A phenylalanine in a loop near the end of the target's chain marked one edge of the site, most of which was formed by helices. The target was a phage envelope protein, and the binder a nanobody of 121 residues. All structures here, and all verdicts on whether a replacement helped or hurt binding, were computed rather than measured.

The target sequence: MDNHKISVAKACLEGAECNTMNFPQIVGTLMAEGFEGYIIDFRRGAATYYLPDGDSADLPTHKIDVPVSASFDPAPIQAAIKEAQQLVPGYTYAGFCRKVAAAGCAGYVVSFSGRRALYFGRTAETHVEHFPS

The starting nanobody: DVQLVESGGGLVQAGGSLRLSCAASGFIDNLLISYWGRQAPGKGREWVSDIIEKTGYTYYASSVKGRFTISRDNAKNTLYLQMNNLKPEDTALYYCVKFYLSRSWGFDDVWGQGTQVTVSS

Numbering ran sequentially along each chain and followed no antibody scheme. All three of the nanobody's binding loops, CDR1, CDR2 and CDR3, met the target. Each round altered the current lead, at first the starting nanobody, and was compared with it.

The first round put phenylalanine in place of Ile52, a CDR2 residue that lay against the target's helical Val8 and Thr29. Predicted binding was weaker. The variant could not be placed reliably on the target, so its contacts were unknown, but a rigid ring may have been too bulky for a space that suited isoleucine.

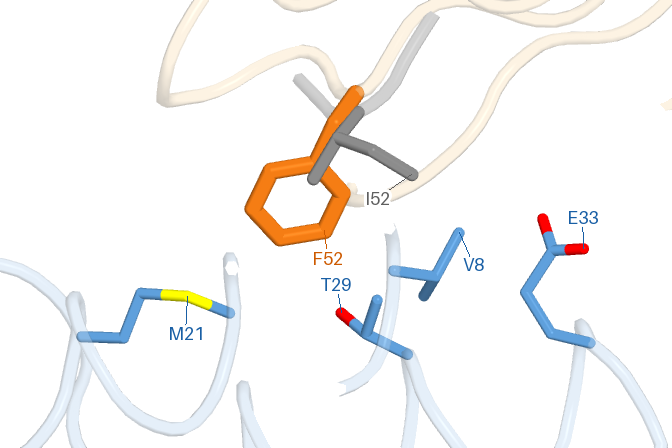
Phenylalanine (orange) in place of Ile52 (gray), overlaid on the earlier pose, with target Val8, Met21, Thr29 and Glu33 in blue. Only one of the repeated predictions is pictured each time, with dashes for its possible hydrogen bonds; only those that persist from model to model count as bonds in the text.

Next came leucine in place of Phe99, whose ring in CDR3 rested on the target's Ala32. This was a poorer predicted binder, with no dependable pose. Alanine offers only a methyl group, and a broad ring perhaps covered it better than leucine could.

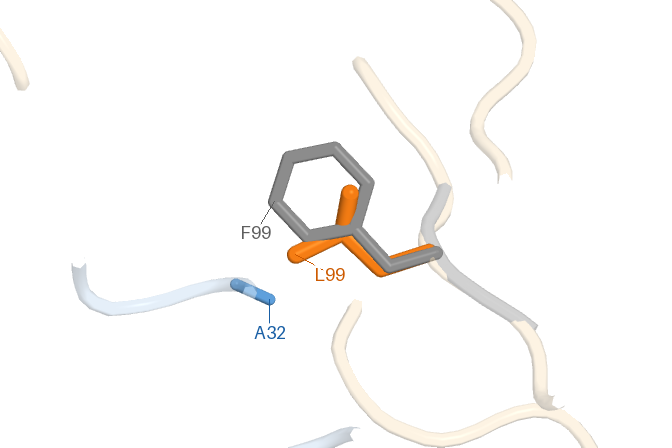
Leucine in place of Phe99, overlaid on the earlier pose beside target Ala32.

The third round tried leucine in place of Asp50 in CDR2. The aspartate formed a hydrogen bond to the target's His4, while sitting near the like charge of its Glu33. The modelled interaction got weaker, and the geometry became uncertain. Losing the hydrogen bond probably cost more than removing the repulsion saved.

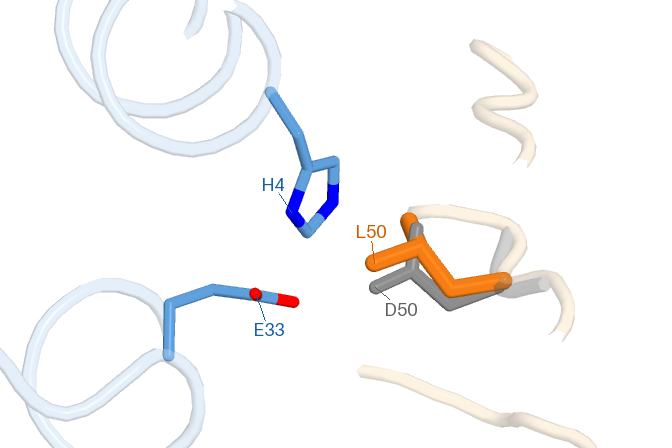
Leucine in place of Asp50, superimposed on the earlier pose with target His4 and Glu33.

Round four put lysine in place of Gly106, a CDR3 residue with no consistent contact to the target. Predicted binding was stronger, and this variant became the current lead. The lysine only grazed Ser133, the target's terminal residue, which hardly explained the gain. Replacing a flexible glycine may have steadied the loop.

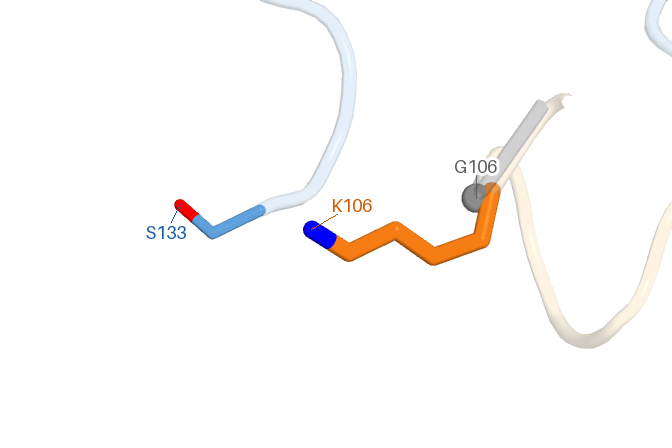
Lysine in place of Gly106, with target Ser133.

Round five combined phenylalanine in place of Ile52 with tyrosine in place of Trp105. In the current lead, Ile52 touched the target's Val8, while Trp105 of CDR3 lay on a hydrophobic patch formed by the target's helical Phe23, Pro24 and Val27 and loop residues Phe131 and Pro132. The pair was predicted to destabilize the complex greatly, and no trustworthy pose emerged. Tyrosine's smaller ring may have covered the patch poorly, but the replacement at 52 had already been unfavorable alone, so the blame could not be divided.

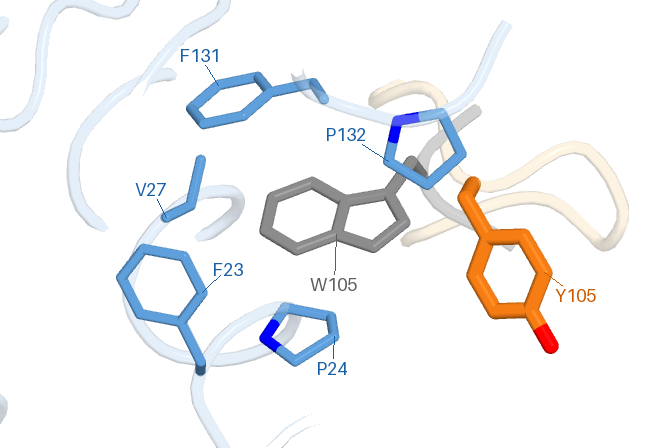
Tyrosine in place of Trp105, overlaid on the earlier pose among target Phe23, Pro24, Val27, Phe131 and Pro132.

In round six, CDR2 received asparagine in place of Lys54 and tyrosine in place of Thr55. The lysine had been leaning on the target's Met21, and the threonine had no regular partner. The result was a far better predicted binder, which took over as the current lead with Lys106 retained.

Asn54 kept the contact with Met21. Tyr55 settled against the target's Ala11, Gly15 and Met21, and made hydrogen bonds to Thr20 and the backbone of Gly15. Alanine and glycine leave a helix surface open enough for a ring to approach, while tyrosine's hydroxyl can engage polar groups nearby. That made Tyr55 a plausible source of the gain, although neither replacement was tested alone.

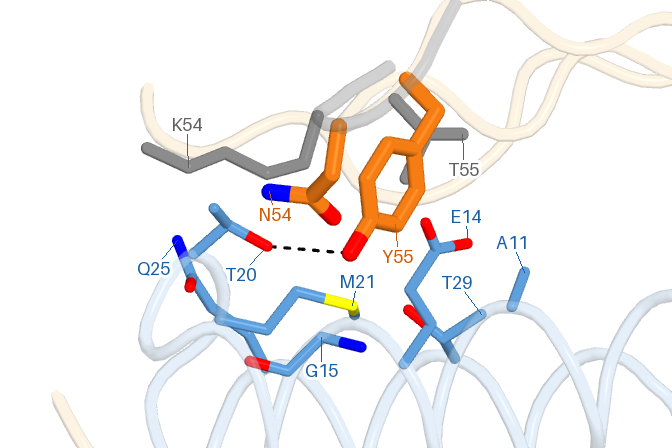
Tyrosine in place of Thr55 and asparagine in place of Lys54, with target residues including Ala11, Gly15, Thr20 and Met21.

Round seven put valine in place of Phe99, which still covered the target's Ala32. Predicted binding was much weaker, and the new contacts could not be established. As with leucine, a smaller aliphatic side chain seemed unable to supply the ring's reach and surface.

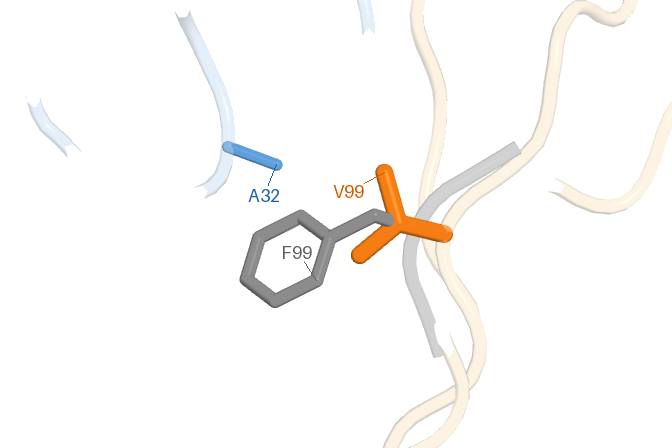
Valine in place of Phe99, with target Ala32.

Tyrosine in place of Arg103 followed in round eight. This CDR3 arginine had a hydrogen bond to the backbone of the target's Ser133. The variant was expected to be a far weaker binder and had no well-defined pose. Arginine's long, flexible, positively charged side chain suits backbone oxygens, and a stiff, neutral tyrosine probably could not reproduce that interaction.

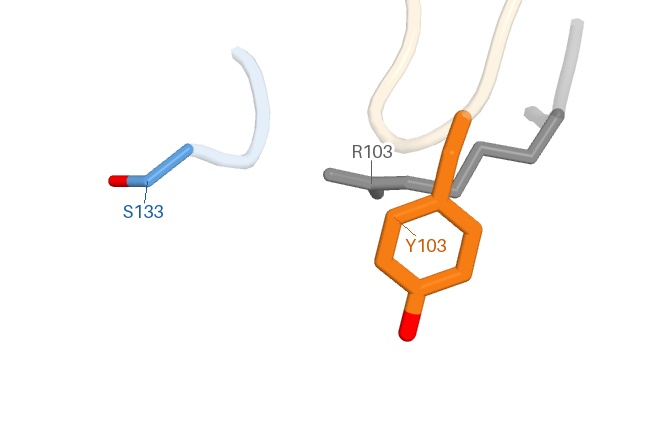
Tyrosine in place of Arg103, with target Ser133.

Round nine paired valine in place of Ile33 with tryptophan in place of Tyr59. The CDR1 isoleucine had touched the target's Thr29 and Glu33, and the CDR2 tyrosine its His4 and Ser7. The modelled interaction got much weaker. Val33 kept only Thr29, and Trp59 only His4. Elsewhere on the binder, framework residue Trp47 lost its contact with His4, while Tyr35 gained a hydrogen bond to the backbone of the target's Ala32. The new bond apparently did not make up for the thinner packing, though each replacement's share was unclear.

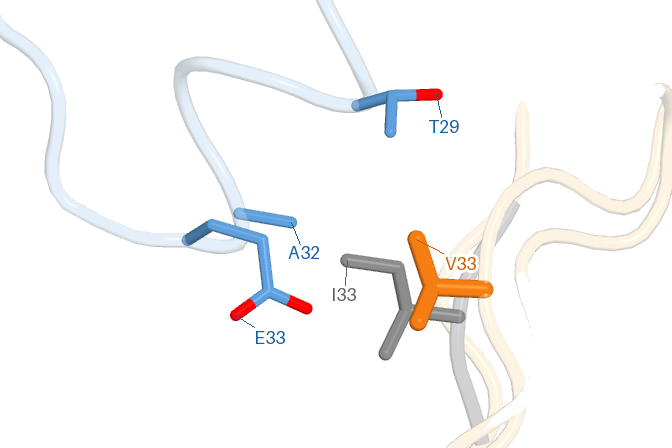
Valine in place of the binder's Ile33, with target Thr29, Ala32 and Glu33.

Round ten put lysine in place of Tyr59, exchanging the ring that met the target's His4 and Ser7 for a charged chain. This was a far poorer predicted binder, and its placement was unresolved. A flexible lysine likely offered a less suitable surface to this stretch of helix than a flat tyrosine did.

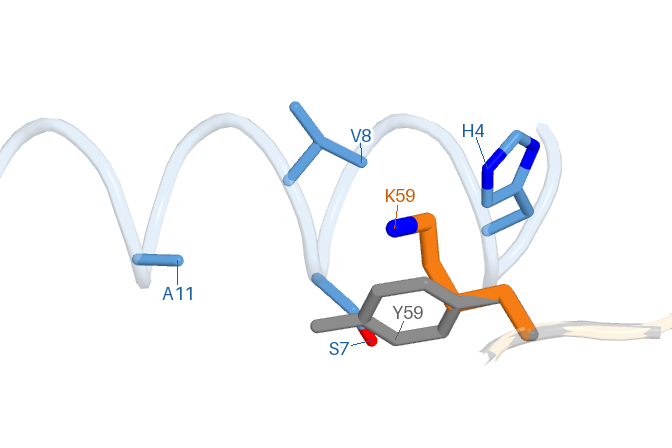
Lysine in place of Tyr59, superimposed on the earlier pose with target His4, Ser7, Val8 and Ala11.

In round eleven, tyrosine in place of Ile33 came with phenylalanine in place of Tyr59, again altering the residues that faced the target's Thr29 and Glu33 and its His4 and Ser7. Predicted binding was far weaker, with no reliable structure to inspect. The added bulk at 33, the missing hydroxyl at 59, or both could have been responsible.

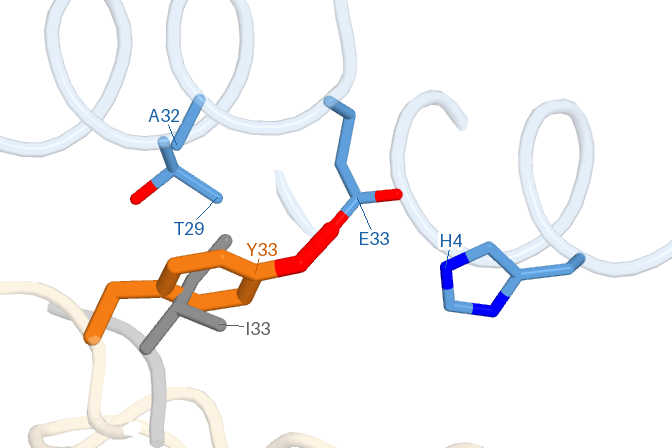
Tyrosine in place of the binder's Ile33, with target His4, Thr29, Ala32 and Glu33.

Round twelve put aspartate in place of Trp105, the CDR3 residue spread across the target's Phe23, Pro24, Val27, Phe131 and Pro132. The variant was a much poorer predicted binder, and no dependable pose emerged. A small, charged side chain probably left the hydrophobic patch uncovered and would have been costly to bury.

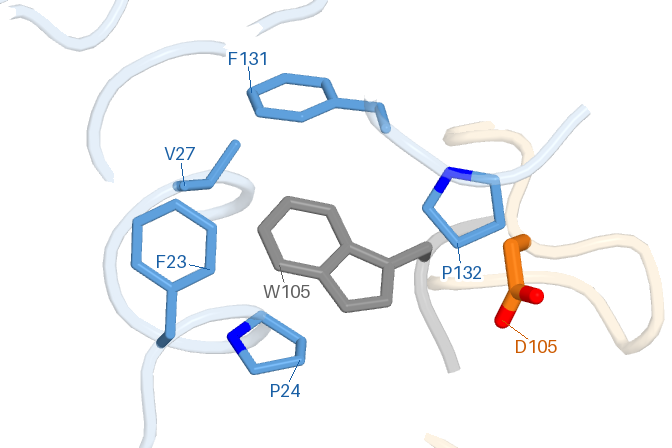
Aspartate in place of Trp105, with target Phe23, Pro24, Val27, Phe131 and Pro132.

Round thirteen made a single replacement, phenylalanine in place of Ile33, opposite the target's Thr29 and Glu33. It was predicted to destabilize the complex severely, and it left the pose in doubt. A ring here was therefore enough to cause a large loss, perhaps by crowding the helix that isoleucine fitted against.

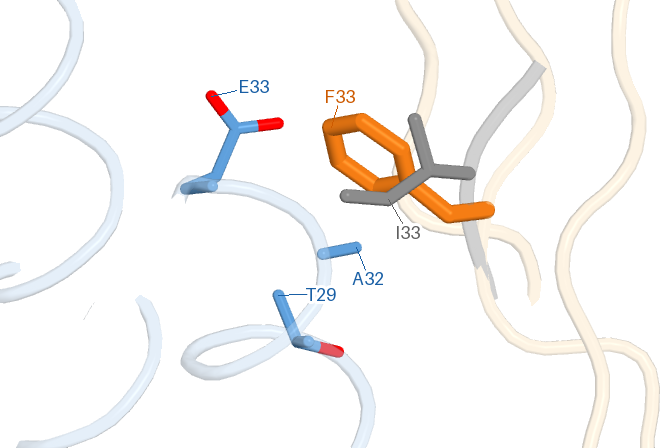
Phenylalanine in place of the binder's Ile33, with target Thr29, Ala32 and Glu33.

Round fourteen joined isoleucine in place of Leu32 with arginine in place of Phe99. The CDR1 leucine had rested on the target's Gln25 and Gly28, and the phenylalanine on its Ala32. The modelled interaction got far weaker. Ile32 kept only Gly28, Arg99 found no lasting partner, and the nanobody shifted. Its Ile52 now met the target's Glu33, its Tyr57 met His4, and its Ser104 backbone made a hydrogen bond to Arg115, but its Ile33 and Trp47 lost their contacts. A charge facing the nonpolar Ala32 may have driven the shift, though the altered branching at binder position 32 could also have contributed.

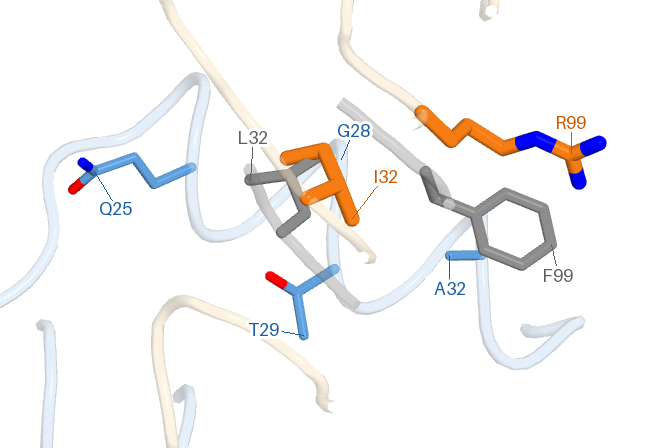
Isoleucine in place of Leu32 and arginine in place of Phe99, with target Gln25, Gly28, Thr29 and Ala32.

Round fifteen put phenylalanine in place of Leu101, which touched the target's Pro24 and Gln25 from CDR3, and arginine in place of Trp105 on the adjoining hydrophobic patch. The variant was expected to be a much weaker binder, and could not be positioned with confidence. Arginine's charge probably suited the patch poorly, while the effect of the larger residue at 101 could not be separated.

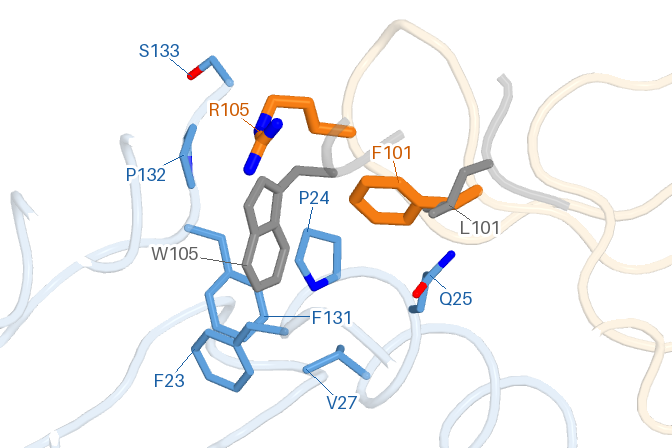
Arginine in place of Trp105 and phenylalanine in place of Leu101, overlaid on the earlier pose with target residues including Phe23, Pro24, Gln25 and Phe131.

Round sixteen tried tyrosine in place of Leu32, beside the target's Gln25 and Gly28, with isoleucine in place of Trp105, on the patch around its Phe23 and Phe131. Predicted binding was far weaker, and the contacts were undetermined. Isoleucine, though hydrophobic, may have been too small to span the patch, and tyrosine may have crowded the helix.

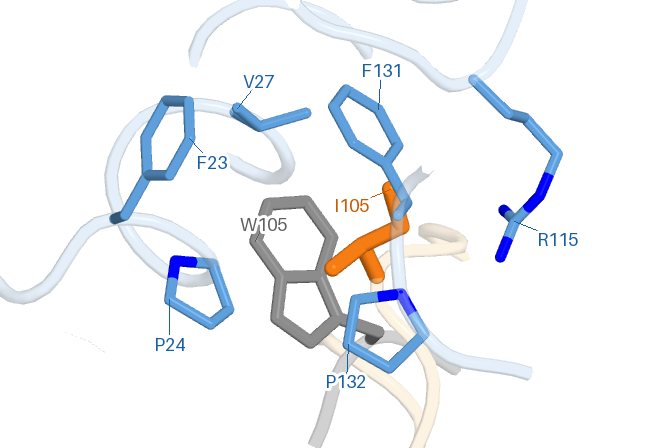
Isoleucine in place of Trp105, superimposed on the earlier pose with target Phe23, Pro24, Val27, Arg115, Phe131 and Pro132.

The best design overall was thus the lead from round six, carrying Asn54, Tyr55 and Lys106. It was a far better predicted binder than the start, with a confidently modelled interface.

Its sequence: DVQLVESGGGLVQAGGSLRLSCAASGFIDNLLISYWGRQAPGKGREWVSDIIENYGYTYYASSVKGRFTISRDNAKNTLYLQMNNLKPEDTALYYCVKFYLSRSWKFDDVWGQGTQVTVSS

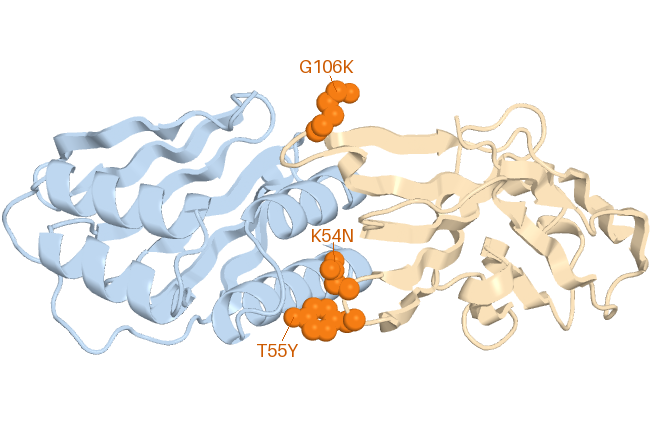
The whole final complex, with the target pale blue, the binder pale orange and the side chains that differ from the start as orange spheres.

Against this target, the predictions favored a broad hydrophobic ring, Trp105, on the patch around the target's Phe23 and Phe131, and another ring, Phe99, over its Ala32. They preferred medium-sized aliphatic residues, Ile33 and Ile52, near the target's Thr29, with Asp50 and Tyr59 at its His4 and Arg103 reaching its terminal backbone. They also favored Tyr55, together with Asn54, where the target presented Ala11, Gly15 and Met21, and lysine over glycine at 106. They argued against shrinking or charging the binder's rings at 59, 99 and 105, putting rings at 33 or 52, and giving up the hydrogen bonds at 50 and 103.